A minibinder against a LysR family transcriptional regulator from Rhodobacterales

The target, a LysR family transcriptional regulator from Rhodobacterales, had this sequence: MQLDWDDIRIFLEVERTGRMNHAAKRMGVSHTTVARRLRQMEERAGCHLFEPTDAGLVLTGAGRAILQTAQDMEGAAGMLSDTLDRHNSAMSGRVRIGAPDGFGNAVLSQFLPQLPLQEPGFEIELVPVPSRHKLWRRDVDIAISLERPETGRLVMRKLIDYDLRLYASPALIDRLGLPDSRDALSHYPFVGYIDELLYTSELDFNHLLLAEPKVVYKATTVKAQMDAVLQGAGLGVLPCFMARGQDLVAVLPDDIGFSRTYWLLFPEDYKQISRIRRVSDFIYERTHAMADVFRFAPQDRQK

The starting design was this 67-residue minibinder: GEEEVLDRLRRRVLALLDPLSEDNTFFAVSLSYDPDTGTATAIIYRLTPDGEPDESSENIIRVTESN

The predicted pose of the binder on its target:
């Protein structure tokens, strides 16, 4: 049996995307080419590596058996490219970062564009969305994650802890008063996530406060929730780094508070790839240069 | 089920890593689930600054969860 690197590339792209046409697009070839090459690979292997399901193509037992080795080969190829880039004094290439919407938009977007400005040759892709980022599917190269590591082999680095508080606008306070106890919260409207679209239970704060919160406005992004809280639609749990400088009042900030952790992750086979390490370090350094905005501070208690 | 066991393991992993995190500390983490035993396993070790595993026994943490 003879498998070549082109066979492995096709296998990984089909596994990564779950569909032959998506794999073809990512590889810059026709759907017919992907289908033919995959069929030829399975013929050489003497077994099927994929099977169709309602959700797309999934690995067979044989496909799962070779997955880690195929990923290791991809990583080694990345290391070869990185070694040649260091030899040519270029630290360059495309890096895609997946992040939660709040952190991605409010923090990462403020400094990530500086990297290609300072170091030409980088192409940075920020994906700041309220969804899980699949490292095993290679949807992103680096993921910023709240606390849901994938199965498989990952490199993990603690990025930063951040505080959250319950907030009200002056408009809501003028209308309903400032809540003076946890028991009073049952009389207030809330802003929150859409339950069936919530991608992690780590963000289900309203149910940590009340058994049956009255959620009157729901959005998939924390920015949209913050905008609703600012208009007085209800109380909302918001990261302190987003609420800072906004016309918001922390509700019972000594009694009600949360802390969460952002983790930086990438596949273990990328651990030696220079551009991945550079972007990881850049994110870490710039996030920690802003460390004070991630904590609830005395000036945030007033309003 | 499998997702419940994995969720418990994930929480324990992050709880163990948090106090071990220092400036510029990387961990290699291998998470797996064995459906035959209903057991989820994490193997964790520090990476050196060069990106190599520090595989001495005192730097390897093994964590399991079962149904």
């Amino acid at each position: 049996m003879q498998l070549d690197w082109d066979d492995i590339r096709i296998f990984l792209e089909v596994e990564r995307t779950g569909r032959m046409n998506h794999a073809a697009k990512r590889m810059g070839v026709s759907h017919t080419t992907v289908a033919r090459r995959l069929r030829q690979m399975e013929e050489r292997a003497g077994c099927h590596l994929f099977e169709p399901t309602d959700a797309g193509l999934v690995l067979t037992g044989a496909g799962r058996a070779i997955l880690q080795t195929a990923q290791d080969m991809e990583g080694a190829a990345g290391m070869l490219s990185d070694t040649l880039d260091r030899h040519n004094s270029a630290m360059s290439g495309r890096v895609r970062i997946g992040a939660p919407d709040g952190f991605g938009n409010a923090v990462l977007s403020q400094f990530l564009p500086q990297l290609p400005l300072q170091e030409p040759g980088f192409e940075i892709e920020l994906v700041p969305v309220p969804s899980r980022h699949k490292l095993w599917r290679r949807d992103v190269d680096i993921a910023i994650s709240l606390e849901r590591p994938e199965t498989g082999r990952l490199v993990m680095r603690k990025l930063i802890d951040y505080d959250l508080r319950l907030y009200a606008s002056p408009a809501l306070i003028d209308r309903l008063g400032l809540p003076d106890s946890r028991d009073a919260l049952s009389h207030y409207p809330f802003v929150g996530y859409i339950d069936e679209l919530l991608y992690t239970s780590e963000l289900d704060f309203n149910h940590l406060l009340l058994a049956e919160p009255k959620v009157v406005y729901k959005a998939t992004t924390v920015k949209a929730q913050m905008d609703a809280v600012l208009q007085g639609a209800g109380l909302g749990v918001l990261p302190c780094f987003m609420a800072r400088g906004q016309d918001l009042v922390a509700v019972l900030p000594d009694d009600i508070g949360f802390s969460r952790t952002y983790w930086l992750l990438f596949p273990e086979d990328y651990k030696q790839i220079s551009r991945i390490r550079r972007v990881s370090d850049f994110i870490y350094e710039r996030t920690h240069a802003m460390a004070d905005v991630f904590r609830f501070a005395p000036q945030d208690r007033q309003k | 089920g499998e997702e419940e066991v994995l969720d418990r393991l994930r929480r324990r992993v992050l709880a163990l890593l948090d106090p071990l995190s220092e400036d510029n500390t990387f961990f290699a983490v291998s998470l797996s689930y064995d459906p035959d035993t209903g057991t989820a396993t994490a193997i964790i070790y520090r990476l050196t600054p060069d990106g190599e595993p520090d595989e001495s026994s005192e730097n390897i943490i093994r964590v399991t969860e079962s149904n």

The site centred on a stretch of the target that ran from a loop, Glu147 to Gly152, into a strand, Arg153 to Lys158, with Trp263, Phe266 and the helical residues Glu268, Lys271 and Arg277 around it. The binder laid its first strand alongside that stretch and set its first helix against the loop and Trp263. Throughout, residues numbered up to 67 are the binder's, and those with three-digit numbers are the target's.

However plausible they may seem, all the structures and binding effects here were computed, and none was measured. In each round a script made substitutions in the running best, and the variant was compared with it.

Round 1. With Thr25Leu in place, predicted binding fell. Thr25, in the loop leading into the binder's first strand, only brushed the target's Met156 and Arg157, and leucine did no more. The contacts therefore did not explain the loss. One possibility is that a small, polar, beta-branched residue suited the shape of this loop better. The starting design remained the running best.

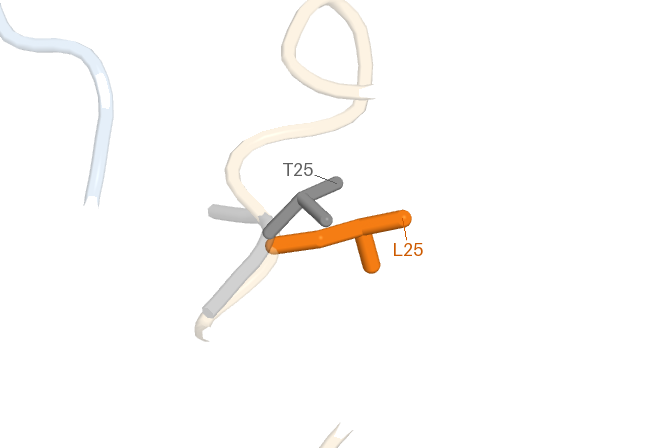
Thr25Leu, with no target residue near enough to be drawn; in the close-ups the old side chain is gray, the new one orange and target residues blue. Dashes in these pictures mark polar contacts in a single prediction; some don't hold up in repeat predictions, and the text doesn't count them.

Round 2. Here Glu3Arg was examined. Predicted binding was unaffected by it. Near the start of the first helix, neither glutamate nor arginine made a lasting contact with the target, which probably explains why even a reversal of charge went unnoticed. The substitution was not kept.

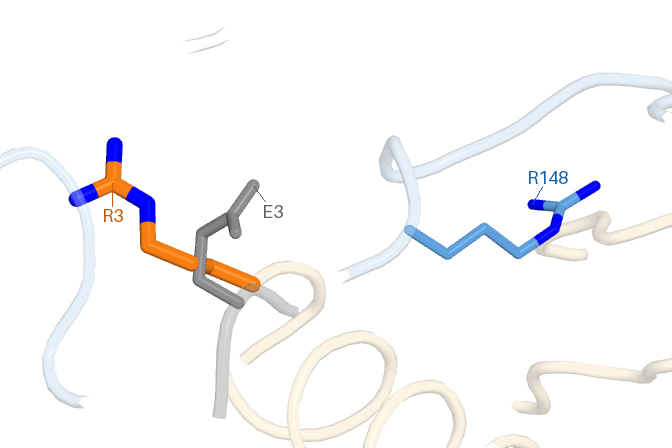
Glu3Arg, shown with the target's Arg148.

Round 3. Applied to this binder, Asp18Ser + Phe26Met was predicted to be neutral for binding. Asp18, in the helix, formed a salt bridge with the target's Lys158 but also sat near the like-charged Asp161. Serine gave up both the attraction and the repulsion and made a hydrogen bond to Lys158. In the first strand, Phe26 lay against Val155, Arg157, Phe266 and Arg277, whereas methionine reached only Val155 and Arg157. Either both changes mattered little or they offset each other, and neither was kept.

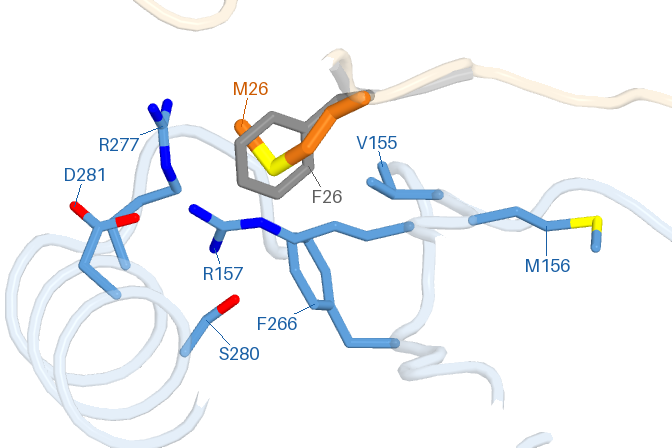
Phe26Met, with target residues including Val155, Arg157, Phe266 and Arg277.

Round 4. The likely effect of Leu6Ile + Glu52Arg was that binding got neither stronger nor weaker. Leu6, in the helix, rested on the target's Thr151, which isoleucine only grazed. The loop residue Glu52 had a hydrogen bond to Gln272, and arginine reduced this to a faint contact. Two interactions faded at no evident cost, suggesting that both were peripheral. The running best stayed as it was.

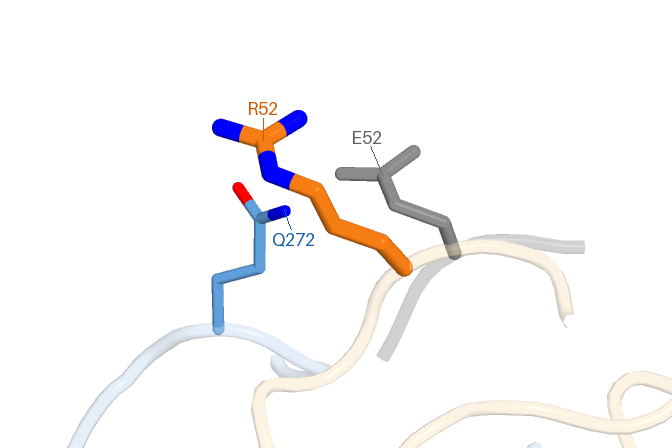
Glu52Arg, shown with the target's Gln272.

Round 5. With Arg10Glu + Phe27Tyr in place, modelled binding fell. Arg10, in the helix, lay close to the target's Arg148, so an acid might have seemed the better partner. But the arginine also leaned on Arg148 and Pro149 and gave a hydrogen bond to the Pro149 backbone. Glutamate kept only the packing with Arg148 and formed no salt bridge. Tyr27 preserved the backbone hydrogen bond that Phe27 made with Met156. The lost grip on Pro149 was a plausible cause, though the tyrosine could have contributed, and both were dropped.

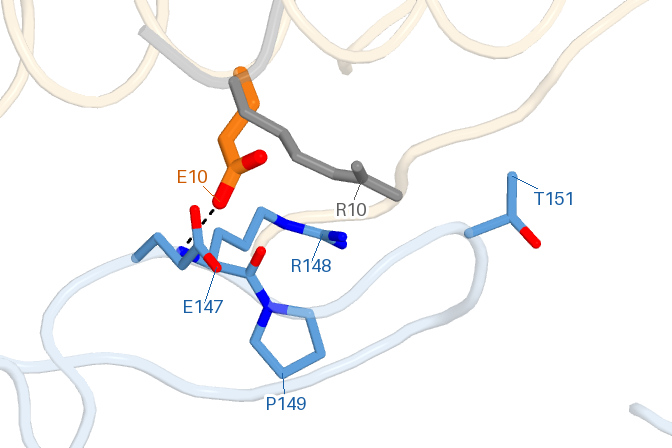
Arg10Glu, with the target's Glu147, Arg148, Pro149 and Thr151.

Round 6. Here Phe27Met + Leu31Gly was examined. Predicted binding was greatly diminished by it. Both positions belonged to the pairing strand: Phe27 bonded backbone to backbone with the target's Met156, and Leu31 did so with Gly152 while its side chain covered Pro149. The variant could not be placed on the target with any confidence, so its contacts were unknown. Glycine removes a side chain and favors strands poorly, which may have loosened the pairing, but the methionine could also have been responsible. The pair was discarded.

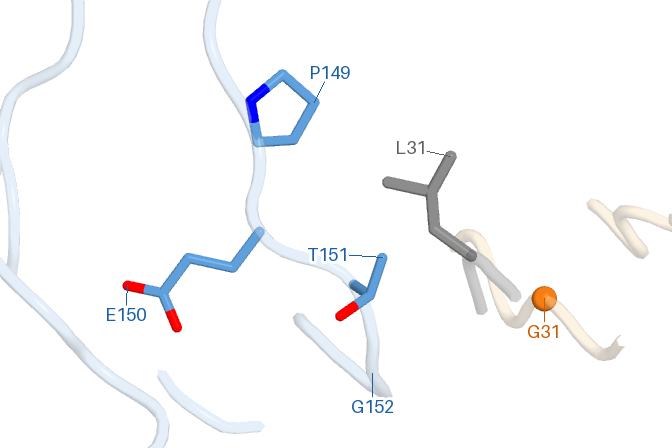
Leu31Gly, with the variant overlaid on the earlier design's pose beside the target's Pro149 to Gly152.

Round 7. Applied to this binder, Leu31Ile + Asn59Gln was predicted to be beneficial for binding. Isoleucine retained the backbone bond to the target's Gly152 and the contact with Pro149, and it also reached Thr151. Beta-branched residues sit well in strands, so it may have both steadied the pairing and fitted the target loop better. Position 59, in the third strand, had no stable target contact before or after, and elsewhere Phe26 lost touch with Arg277. Isoleucine was the likelier source of the gain, though it was not tested alone. This variant became the running best.

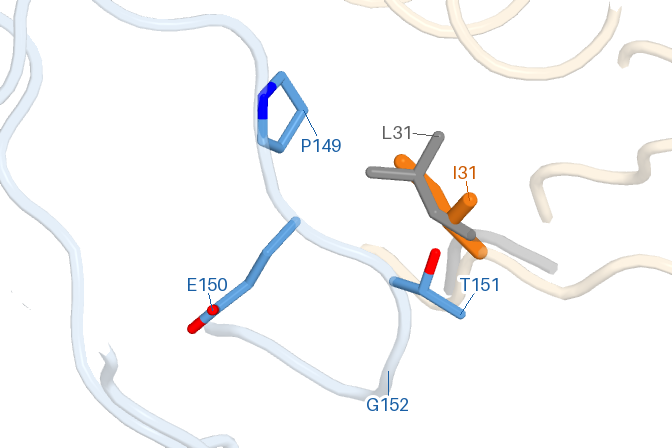
Leu31Ile, with the target's Pro149, Glu150, Thr151 and Gly152.

Round 8. The likely effect of Leu14Val + Ser30Trp was that binding got neither stronger nor weaker. In the running best, the helix residue Leu14 nestled against the target's Arg148, Pro149 and Trp263, and the shorter valine lost Pro149. In the strand, Ser30 had only skimmed Gly152 and Arg153, whereas tryptophan lay against Arg153 and Glu268 and hydrogen-bonded to the latter. A backbone bond from Pro49 to Arg277 disappeared. Gains and losses may have cancelled, and neither substitution was carried forward.

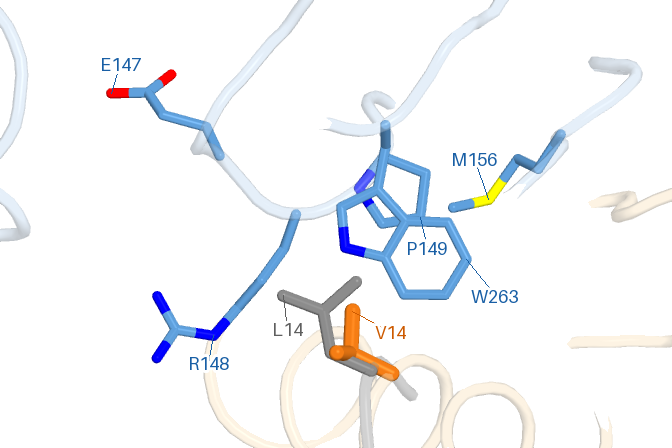
Leu14Val, with target residues including Arg148, Pro149 and Trp263.

Round 9. With Phe26Leu + Leu47Tyr in place, predicted binding fell. Leu26 still met the target's Val155 and Arg157 but no longer Phe266. In the second strand, Tyr47 kept leucine's contact with Val155, reached Lys271 and hydrogen-bonded to Glu268. Meanwhile the binder's neighbouring loop lost its hydrogen bonds from Pro49 to Arg277 and from Glu52 to Gln272. The tyrosine's added contacts did not secure a gain, and the loss could not be assigned to either substitution. Both were set aside.

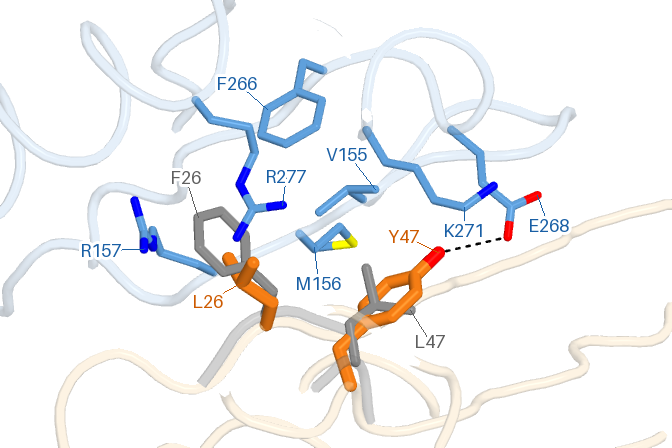
Phe26Leu + Leu47Tyr, with target residues including Val155, Arg157, Phe266, Glu268 and Lys271.

Round 10. Here Phe26Gln was examined. Predicted binding was enhanced by it. Like methionine and leucine earlier, glutamine lay against the target's Val155 and Arg157 and gave up Phe266. Unlike them, it added a hydrogen bond to Arg157, whose guanidinium group is a natural donor to an amide oxygen. That bond was the most plausible source of the gain. The Pro49 and Glu52 hydrogen bonds vanished here too, so their loss alone probably did not explain round 9. Gln26 joined the running best.

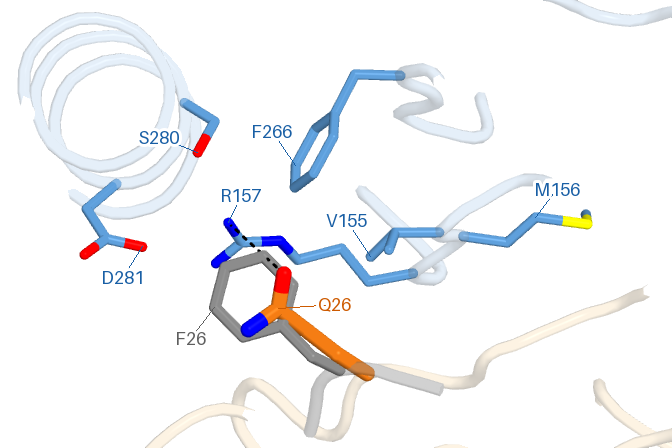
Phe26Gln, with target residues including Val155, Met156, Arg157 and Phe266.

Round 11. Applied to this binder, Val13Arg + Leu14Gln was predicted to be severely detrimental to binding. In the helix, Val13 had scarcely reached the target's Pro149, and arginine hydrogen-bonded to its backbone. Gln14 touched and hydrogen-bonded to Arg148 but abandoned Pro149 and Trp263. Asp7 and Arg10 also lost their hold on Arg148, while Tyr45 and Glu52 gained hydrogen bonds to Glu268 and Gln272. Polar bonds seemed a poor exchange for nonpolar contact with Trp263, which valine had preserved in round 8, though Arg13 may also have disturbed the helix's seating. Neither was kept.

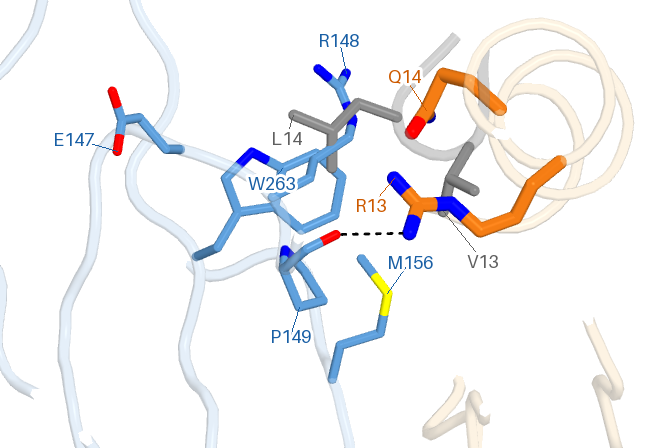
Val13Arg + Leu14Gln, with target residues including Arg148, Pro149 and Trp263.

Round 12. The likely effect of Asp7Asn + Asp50Ser was that binding got neither stronger nor weaker. Asp7, in the helix, lay against the target's Arg148 and formed a salt bridge with it, while the uncharged asparagine made only glancing contact. Loop position 50 was marginally in touch with Gln272 either way. The salt bridge thus appeared dispensable, as those exposed to water often are. The running best was unchanged.

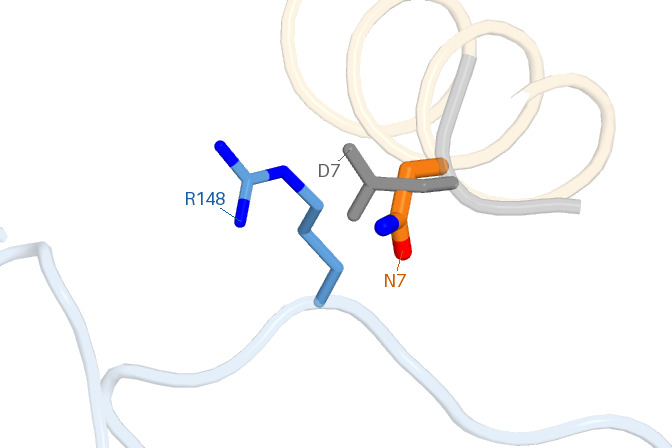
Asp7Asn, shown with the target's Arg148.

Round 13. With Arg11Glu + Phe27Met in place, modelled binding fell sharply. In the helix, Glu11 turned a like-charge contact with the target's Arg148 into a salt bridge, while Asp7 lost its own bridge and packing there. Met27 kept the backbone bond to Met156, and Tyr45 and Leu47 gained contacts with Glu268 and Lys271. These changes did not account for so large a drop. Every variant that replaced Phe27 had fared worse, so its ring may have supported the binder's own fold, although it was never changed alone. The pair was dropped.

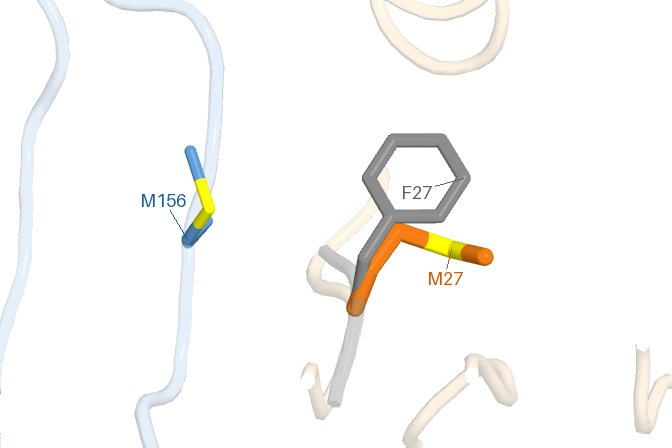
Phe27Met, shown with the target's Met156.

Round 14. Here Pro19Glu + Pro53Lys was examined. Predicted binding was enhanced by it. Pro53, in a loop, had only a fleeting contact with the target's Lys271, whereas lysine formed a salt bridge with Glu268 despite lying near the positive Arg153. Position 19 made no lasting target contact with either residue, but removing a proline can relax a helix, and the adjacent Asp18 now rested against Trp263. Either substitution could have produced the gain, and both were kept.

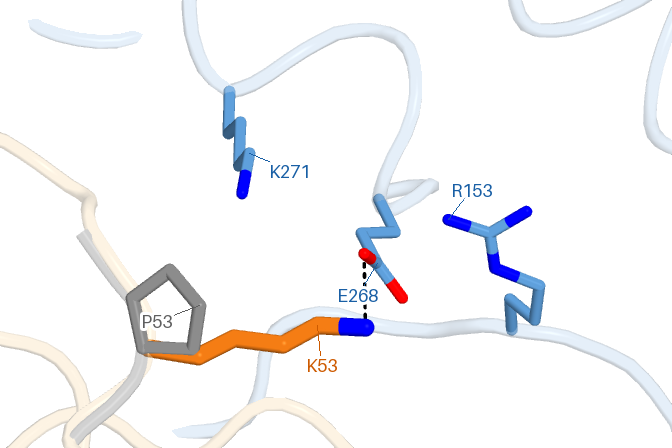
Pro53Lys, with the target's Arg153, Glu268 and Lys271.

That variant was the best overall. It carried Pro19Glu + Phe26Gln + Leu31Ile + Pro53Lys + Asn59Gln, had a confidently modelled interface and was predicted to bind far better than the starting design.

The final sequence was: GEEEVLDRLRRRVLALLDELSEDNTQFAVSISYDPDTGTATAIIYRLTPDGEKDESSEQIIRVTESN

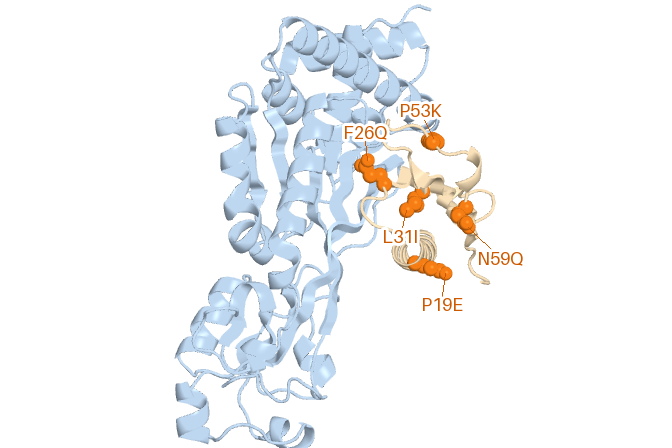
The whole final complex, with the target in pale blue, the binder in pale orange and the side chains that differ from the start as orange spheres.

For this target, the predictions favored a binder strand whose backbone at positions 27, 29 and 31 paired with the target's Met156, Leu154 and Gly152. Along that strand they favored glutamine at 26, able to hydrogen-bond to Arg157, the original phenylalanine at 27, and a branched nonpolar side chain at 31 against Pro149 and Thr151. On the helix they favored nonpolar residues at 14 and 17 over Trp263, and arginine at 10 to hold the Pro149 backbone. Lysine at 53, facing Glu268, and glutamate in place of proline at 19 were favored as a pair.

The predictions argued against leucine at 25 and, with the caution due to paired substitutions, against glycine at 31, replacing Phe27, and polar residues at 13 and 14 together. Neither variant that placed a new acid near Arg148 improved on the running best. Charge complementarity alone was a poor guide, and the modelled interface appeared to depend more on keeping the strands paired and the nonpolar patch around Pro149 and Trp263 covered.